Engineer: The target is a bacterial DUF3601 domain-containing protein: MPNSFTAFSLKPGQIYRVKAAFVDYDRKEHLVGETWRFVRYNFVPYDDGLTLYLEPLNEANGHRVIRLRCAPEDQEAIADHFSDFVEVMNPGSE

The starting nanobody, numbered sequentially like the target, is: EVQLVESGGGTVQPGGSLRLSCEVSGTISSNPLWGWDRQAPGKQRELVATINIGGMTGYADSVKGRFAISRDKDKNTVYLEMNNLKPEDTAVYYCDVIWEDIEINRVYLSWGQGTQVTVSS

A model of the two together, with the target as the first chain:
């Protein structure tokens, strides 16, 4: 059960890896193996706009975004079932 | 350049309340998300609460129902109301903002100096 999560339930500071390819609202491809640290999200309900703020592991001072429009014709299904697309990396190392 | 200055920290007994303030100055371009983080000694920095330009808020599970974030846009000030404080809330609290310059596709994160909150009997 703890492996199932939405994009809204990502944990700040946690490292994730893409496990199934998807395309975001900006038409960017996110391919298997892509990794990043989750910083936080910003959700704007008027536009159904979800922005995930990310920190690449290989780059100092870099921040990237994944935009998911949470509407049925766009990325709602990706956002609602985000654990189908990404997985926690290094979860037991504490 | 964006500057954030926190105030309102202090020492309180368990069950007590504090209100933190954060004055924000400088130019913020697009899509600001203001927040409060905290860091206890020997622990990793933890996101506590966020508020966006539309007033939508988010909270860590550990503070939900006890803390309230708000913003006064006229004073450009972000607040954290902390109620029913517990010893585990002891930490340095940092105000921050993440924002974007969409024309150059850049994301910025700025932090304040922090304010100490101590909850002890």
């Amino acid at each position: 059960m703890p492996n199932s999560f939405t994009a809204f339930s990502l944990k700040p500071g946690q490292i994730y890896r893409v496990k199934a390819a998807f395309v975001d609202y900006d038409r960017k491809e996110h391919l298997v193996g892509e990794t990043w640290r989750f910083v936080r999200y910003n959700f704007v309900p008027y536009d159904d706009g979800l922005t995930l703020y990310l920190e690449p592991l290989n780059e100092a001072n870099g921040h990237r975004v994944i935009r998911l429009r949470c509407a049925p014709e766009d990325q709602e299904a990706i956002a609602d079932h985000f654990s189908d697309f990404v997985e926690v990396m290094n979860p037991g190392s504490e | 350049e964006v500057q954030l200055v926190e105030s309102g920290g202090g020492t309180v007994q368990p069950g007590g309340s504090l209100r933190l303030s954060c004055e924000v100055s400088g130019t913020i371009s697009s899509n600001p998300l203001w927040g409060w983080d905290r860091q206890a000694p020997g622990k990793q920095r933890e996101l506590v609460a966020t508020i966006n330009i539309g007033g939508m808020t988010g909270y860590a599970d550990s503070v939900k129902g006890r803390f309230a974030i708000s913003r006064d846009k006229d004073k450009n000030t972000v607040y954290l109301e902390m109620n029913n404080l517990k010893p585990e809330d002891t930490a340095v609290y940092y105000c921050d903002v993440i924002w974007e310059d969409i024309e150059i596709n850049r994301v910025y994160l700025s932090w304040g100096q922090g304010t100490q909150v101590t909850v002890s009997s």

Analyst: All structures and binding effects here, however plausible, are computed rather than measured.

Engineer: The first mutant changes binder Thr50 to Asp and Val107 to Trp. Thr50 in CDR2 has no stable contact; Val107 in CDR3 rests against target Tyr53 and His63. Does binding improve?

Analyst: Yes, predicted binding improves greatly, making this the current lead. Trp107 spans target Val39, Tyr53, Leu54, His63, Arg64 and Val65 and hydrogen-bonds to the target backbone, while Asp50 only grazes target Arg40. The large ring probably fills space valine leaves empty, though neither change appears alone.

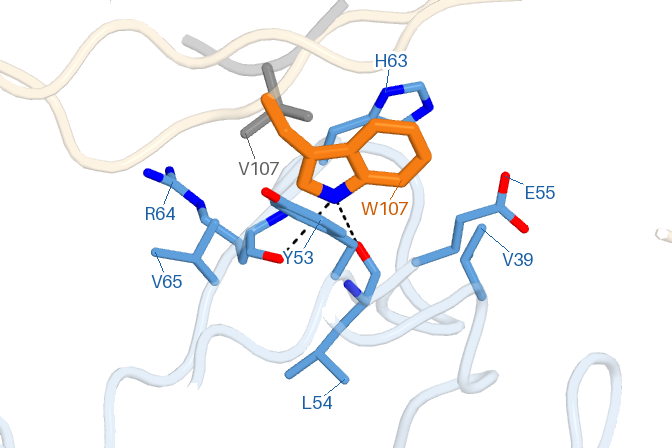
Val107 to Trp beside target Tyr53, Leu54 and His63, with the old side chain gray, the new orange and target residues blue. Only one of the repeated predictions is pictured each time, with dashes for its possible hydrogen bonds; some don't hold up in repeat predictions, and the text doesn't count them.

Engineer: Say we change Pro32 to Gly, Glu100 to Ile and Arg106 to Asn. Pro32 in CDR1 grazes target Asn42, Glu100 bonds with target Tyr53 and Arg67, and Arg106 lies against target Arg64. Gain, loss or no real change?

Analyst: A large predicted loss. Asn106 hydrogen-bonds to target Arg64, but Ile100 offers only packing, and framework Asp37 loses its salt bridge to target Arg40. Losing those charge pairs, or proline's rigidity, may be responsible.

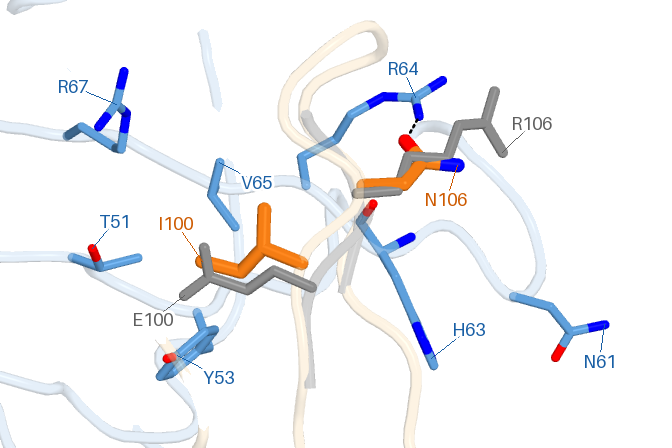
Glu100 to Ile and Arg106 to Asn near target Tyr53, Arg64 and Arg67.

Engineer: Leu33 in CDR1 packs against target Arg40 and Asn42, and Asn105 in CDR3 touches target Asp26 and Val65. True or false: Leu33 to Tyr, Asn105 to Asp and Trp107 to Val weaken binding.

Analyst: True, predicted binding is far weaker. No reliable bound arrangement emerges, so contacts cannot explain it, although removing tryptophan's broad surface is a plausible cause.

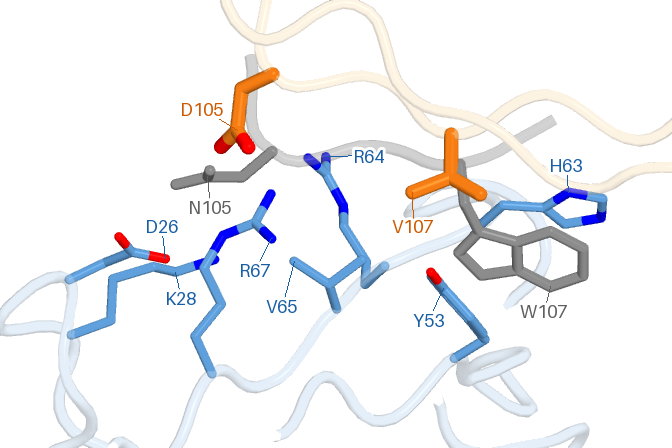
Trp107 to Val and Asn105 to Asp, overlaid on the lead's pose near target Asp26, Tyr53 and Val65.

Engineer: Do Leu33 to Lys, Glu100 to Asp and Tyr108 to Leu improve on the current lead? The first two positions touch the target as before; Tyr108 brushes target His63.

Analyst: No, predicted binding declines sharply. Lys33 bonds to the backbone of target Tyr41 but leaves Arg40, perhaps repelled by its charge. Asp100 keeps the salt bridge to target Arg67 yet seems too short to reach Tyr53. Leu108 makes no lasting contact.

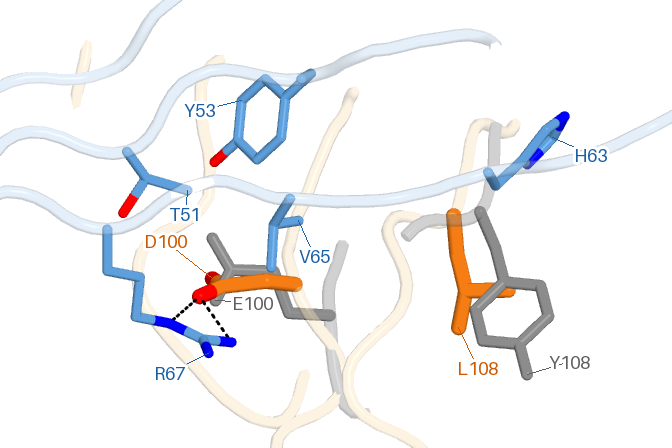
Glu100 to Asp and Tyr108 to Leu near target Tyr53, His63 and Arg67.

Engineer: Suppose we change Arg106 to Gly and Trp107 to Val, both of which lie against target Arg64. Gain, loss or neither?

Analyst: A large computed loss. Gly106 loses contact, and Val107 touches only target Tyr53. Any relief from separating two positive arginines is apparently outweighed by the lost packing and backbone bonds.

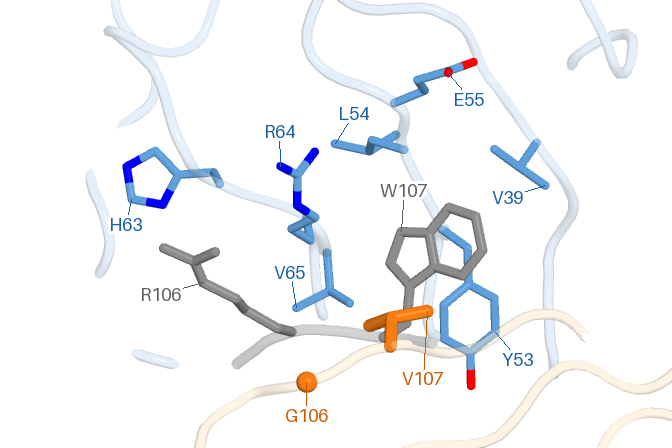
Trp107 to Val and Arg106 to Gly near target Tyr53, His63 and Arg64.

Engineer: Ile98 in CDR3 packs against target Tyr53 and, like Leu33, Arg40. True or false: Leu33 to Phe with Ile98 to Val weakens binding.

Analyst: True, it is predicted to be weaker. The binder shifts, Phe33 meets target Asn42, Val44 and Asp48, and Val98 retains only Tyr53. Both leave target Arg40, while binder Asn31 and Asn52 lose their hydrogen bonds to target Asn42. Side-chain shape here probably sets the binder's alignment.

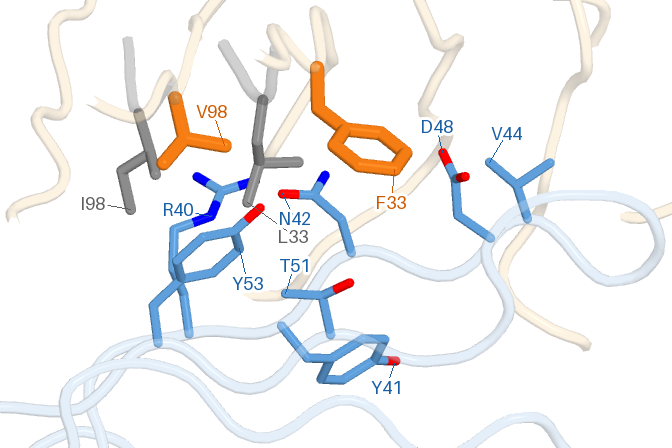
Leu33 to Phe and Ile98 to Val near target Arg40, Asn42 and Tyr53.

Engineer: Does binding improve with Asn105 to Phe and Trp107 to Val? Asn105 hydrogen-bonds to target Asp26, and both touch target Val65.

Analyst: No, modelled binding falls steeply. Phe105 finds no steady partner, and Val107 reaches just target Tyr53 and His63. Tryptophan may help hold this stretch of loop against the target, so this says little about phenylalanine alone.

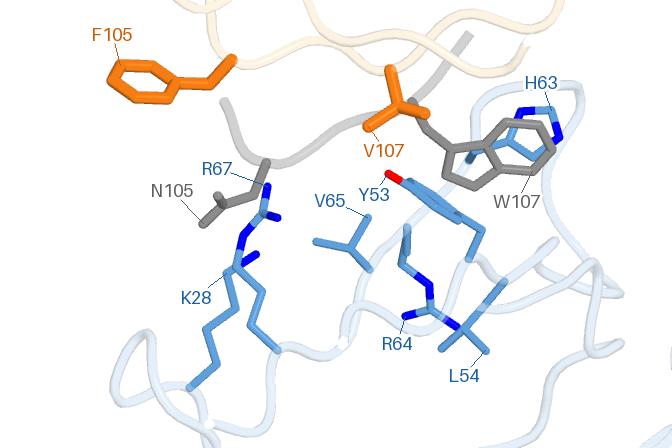
Trp107 to Val and Asn105 to Phe near target Lys28, Tyr53 and His63.

Engineer: Say we make Leu33 to Val, Gly35 to Glu and Asn105 to Asp. Leu33 packs against target Arg40, Gly35 skims it, and Asn105 bonds to target Asp26. Gain or loss?

Analyst: A large predicted loss. Glu35 forms a salt bridge with target Arg40, and Asp105 with target Lys28. However, binder Asp37 and Asp96 lose their bridges to Arg40, and Val33 no longer reaches it. The added acid probably displaces the arginine's existing partners.

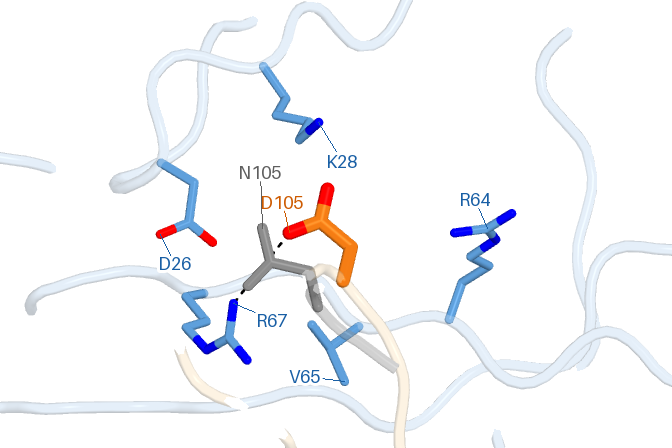
Asn105 to Asp near target Asp26, Lys28 and Val65.

Engineer: Met56 in CDR2 rests on target Pro45, Ile104 grazes target Arg64, and Asn105 touches target Asp26 and Val65. True or false: Met56 to Ser, Ile104 to Leu and Asn105 to Tyr weaken binding.

Analyst: False, predicted binding strengthens, and this becomes the current lead. Tyr105 lies against target Asp26 and Lys28 and pairs backbone to backbone with Val65. Ser56 and Leu104 make only glancing contact, so tyrosine is the likeliest contributor, though that is an inference.

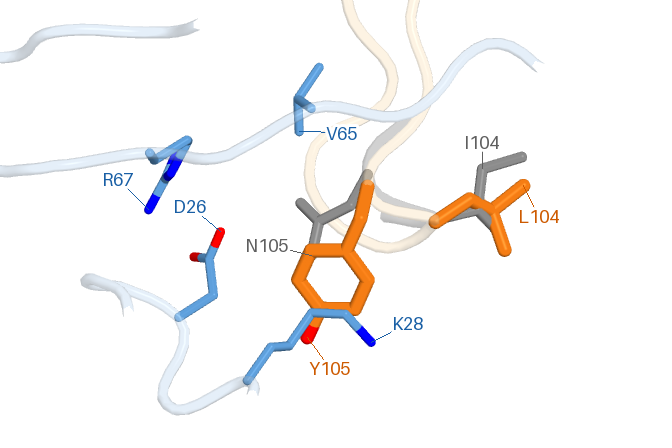
Asn105 to Tyr and Ile104 to Leu near target Asp26, Lys28 and Val65.

Engineer: Do Asn31 to Ser, Ile98 to Gln and Tyr105 to Lys improve on that? Asn31 in CDR1 hydrogen-bonds to target Asn42, Ile98 covers target Arg40 and Tyr53, and Tyr105 sits as just described.

Analyst: No, predicted binding drops greatly, with no trustworthy placement to inspect. Glutamine could spoil a hydrophobic contact, and lysine could repel target Lys28, but the effects cannot be separated.

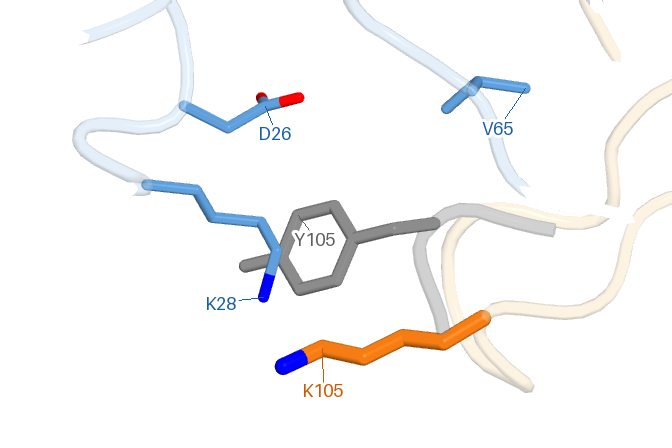
Tyr105 to Lys, overlaid on the lead's pose near target Asp26, Lys28 and Val65.

Engineer: Consider Asn52 to Thr, Asp96 to Tyr and Tyr105 to Trp. Asn52 in CDR2 hydrogen-bonds to target Asn42 and Phe43, Asp96 pairs with target Arg40, and Tyr105 covers target Lys28. Gain, loss or neither?

Analyst: A predicted loss. Trp105 keeps tyrosine's contacts and adds more, but Thr52 loses asparagine's hydrogen bonds and Tyr96 trades a salt bridge for a hydrogen bond. Those polar losses probably outweigh the extra packing.

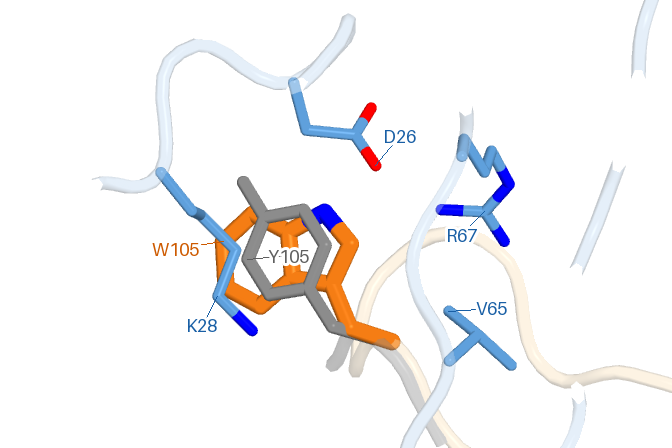
Tyr105 to Trp near target Asp26, Lys28 and Val65.

Engineer: True or false: Leu33 to Asn with Trp107 to Val weakens binding. Leu33 still meets target Arg40 and Asn42, and Trp107 the patch around target Tyr53.

Analyst: True, it is computed to be far weaker, with no dependable bound structure. Removing hydrophobic surface from two loops is a reasonable guess at why.

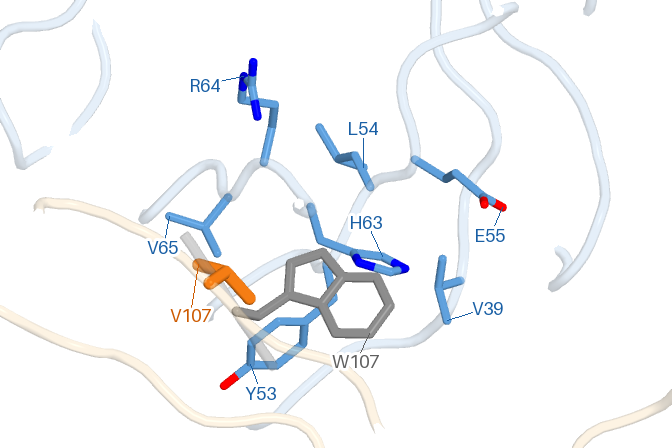
Trp107 to Val near target Val39, Tyr53 and His63.

Engineer: Is binding better with Ile102 to Leu, Leu104 to Met and Arg106 to Lys? In CDR3, Ile102 touches target Arg67, Leu104 brushes target Arg64, and Arg106 forms a salt bridge with target Glu59.

Analyst: No, predicted binding is on a par, so the current lead stays. Leu102 loses contact, Met104 still only brushes target Arg64, and Lys106 lacks the bridge. These contacts seem dispensable, at least with such conservative replacements.

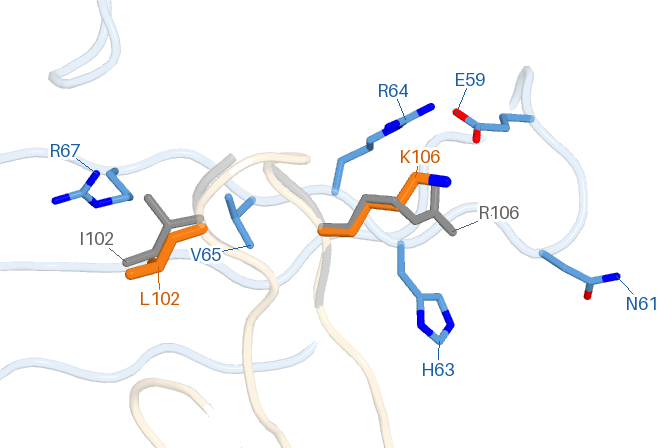
Arg106 to Lys and Ile102 to Leu near target Glu59, Arg64 and Arg67.

Engineer: Say we change Leu33 to Phe, Ile98 to Leu and Leu104 to Ile. The first two flank target Arg40; the third skims target Arg64. Gain or loss?

Analyst: A large predicted loss, and no credible pose to explain it. All three remain hydrophobic, which suggests that shape matters around target Arg40.

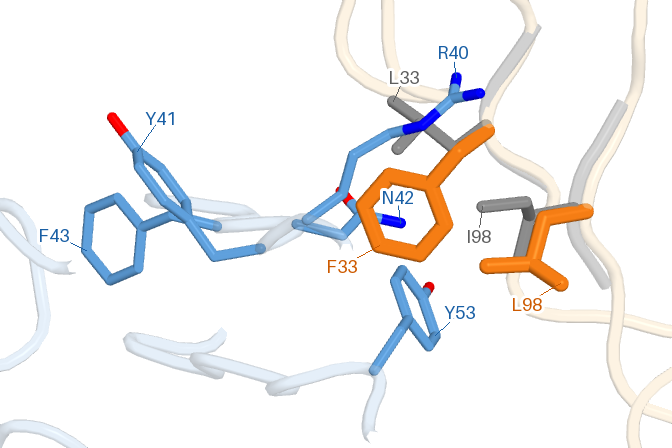
Leu33 to Phe and Ile98 to Leu, overlaid on the lead's pose near target Arg40, Asn42 and Tyr53.

Engineer: In CDR3, Tyr108 only grazes target His63, and Leu109 has no stable contact. True or false: Tyr108 to Glu with Leu109 to Arg weakens binding.

Analyst: False, it is predicted to bind more strongly and becomes the current lead. Glu108 still just grazes target His63, and Arg109 sits near the like-charged target Arg40, so their contacts don't explain it. The benefit may be indirect, since binder Leu33, Glu100 and Arg106 gain contacts with target Tyr53, Thr51 and His63, respectively.

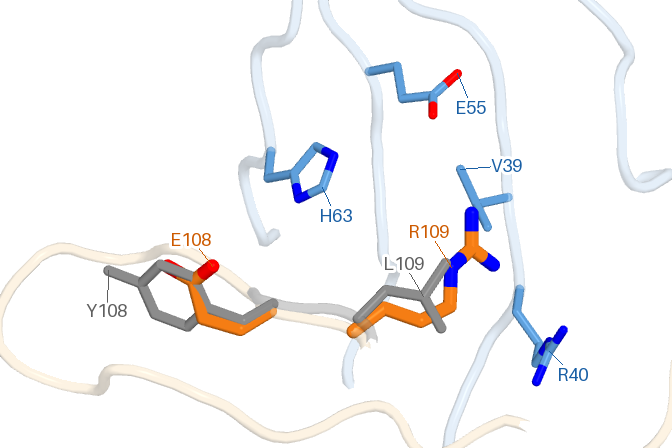
Leu109 to Arg and Tyr108 to Glu near target Arg40 and His63.

Engineer: Do Leu33 to Asn, Ile98 to Leu and Trp107 to Val improve binding? All three old residues pack against target Tyr53.

Analyst: No, predicted binding declines greatly, and no convincing complex forms. Disturbing the packing around that tyrosine may be the cause.

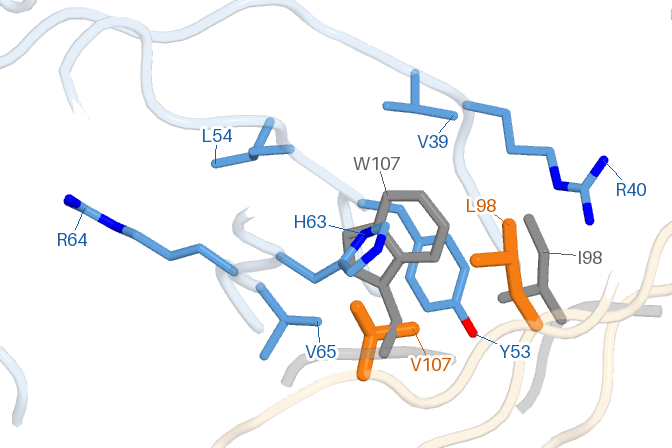
Trp107 to Val and Ile98 to Leu near target Arg40, Tyr53 and His63.

Engineer: Which design is best overall?

Analyst: The current lead, predicted to bind far better than the start. It carries Asp50, Ser56, Leu104, Tyr105, Trp107, Glu108 and Arg109: EVQLVESGGGTVQPGGSLRLSCEVSGTISSNPLWGWDRQAPGKQRELVADINIGGSTGYADSVKGRFAISRDKDKNTVYLEMNNLKPEDTAVYYCDVIWEDIELYRWERSWGQGTQVTVSS

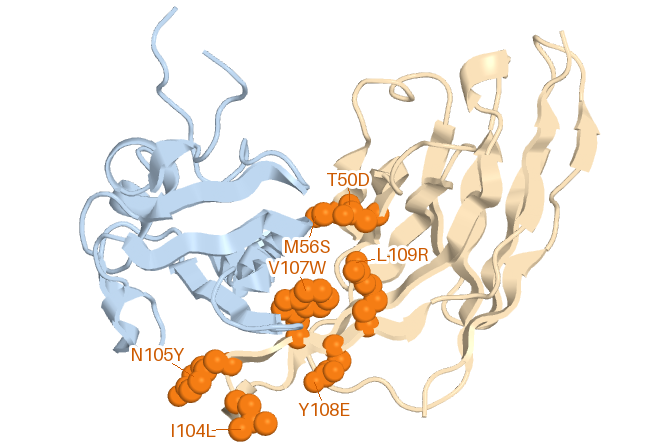
The final complex, with the target pale blue, the binder pale orange and side chains that differ from the start as orange spheres.

Engineer: What does this target want from a binder?

Analyst: The predictions favor tryptophan at binder position 107, covering the target's Tyr53 and His63 to Val65 patch, and tyrosine at 105 against target Asp26 and Lys28. They favor aliphatic Leu33 and Ile98 on target Arg40 and Tyr53, with acidic Asp37 and Asp96 holding that arginine. Binder Asn31 and Asn52 supply hydrogen bonds to target Asn42, and Glu100 has the length to reach target Tyr53. Binder positions 102, 104 and 106 appear to tolerate similar residues.

The predictions argue against shrinking Trp107, reshaping Leu33 or Ile98, crowding target Arg40 with an acid at binder position 35, or giving up established polar bonds for extra packing. Every mutant combines changes, so each single-position preference remains an inference.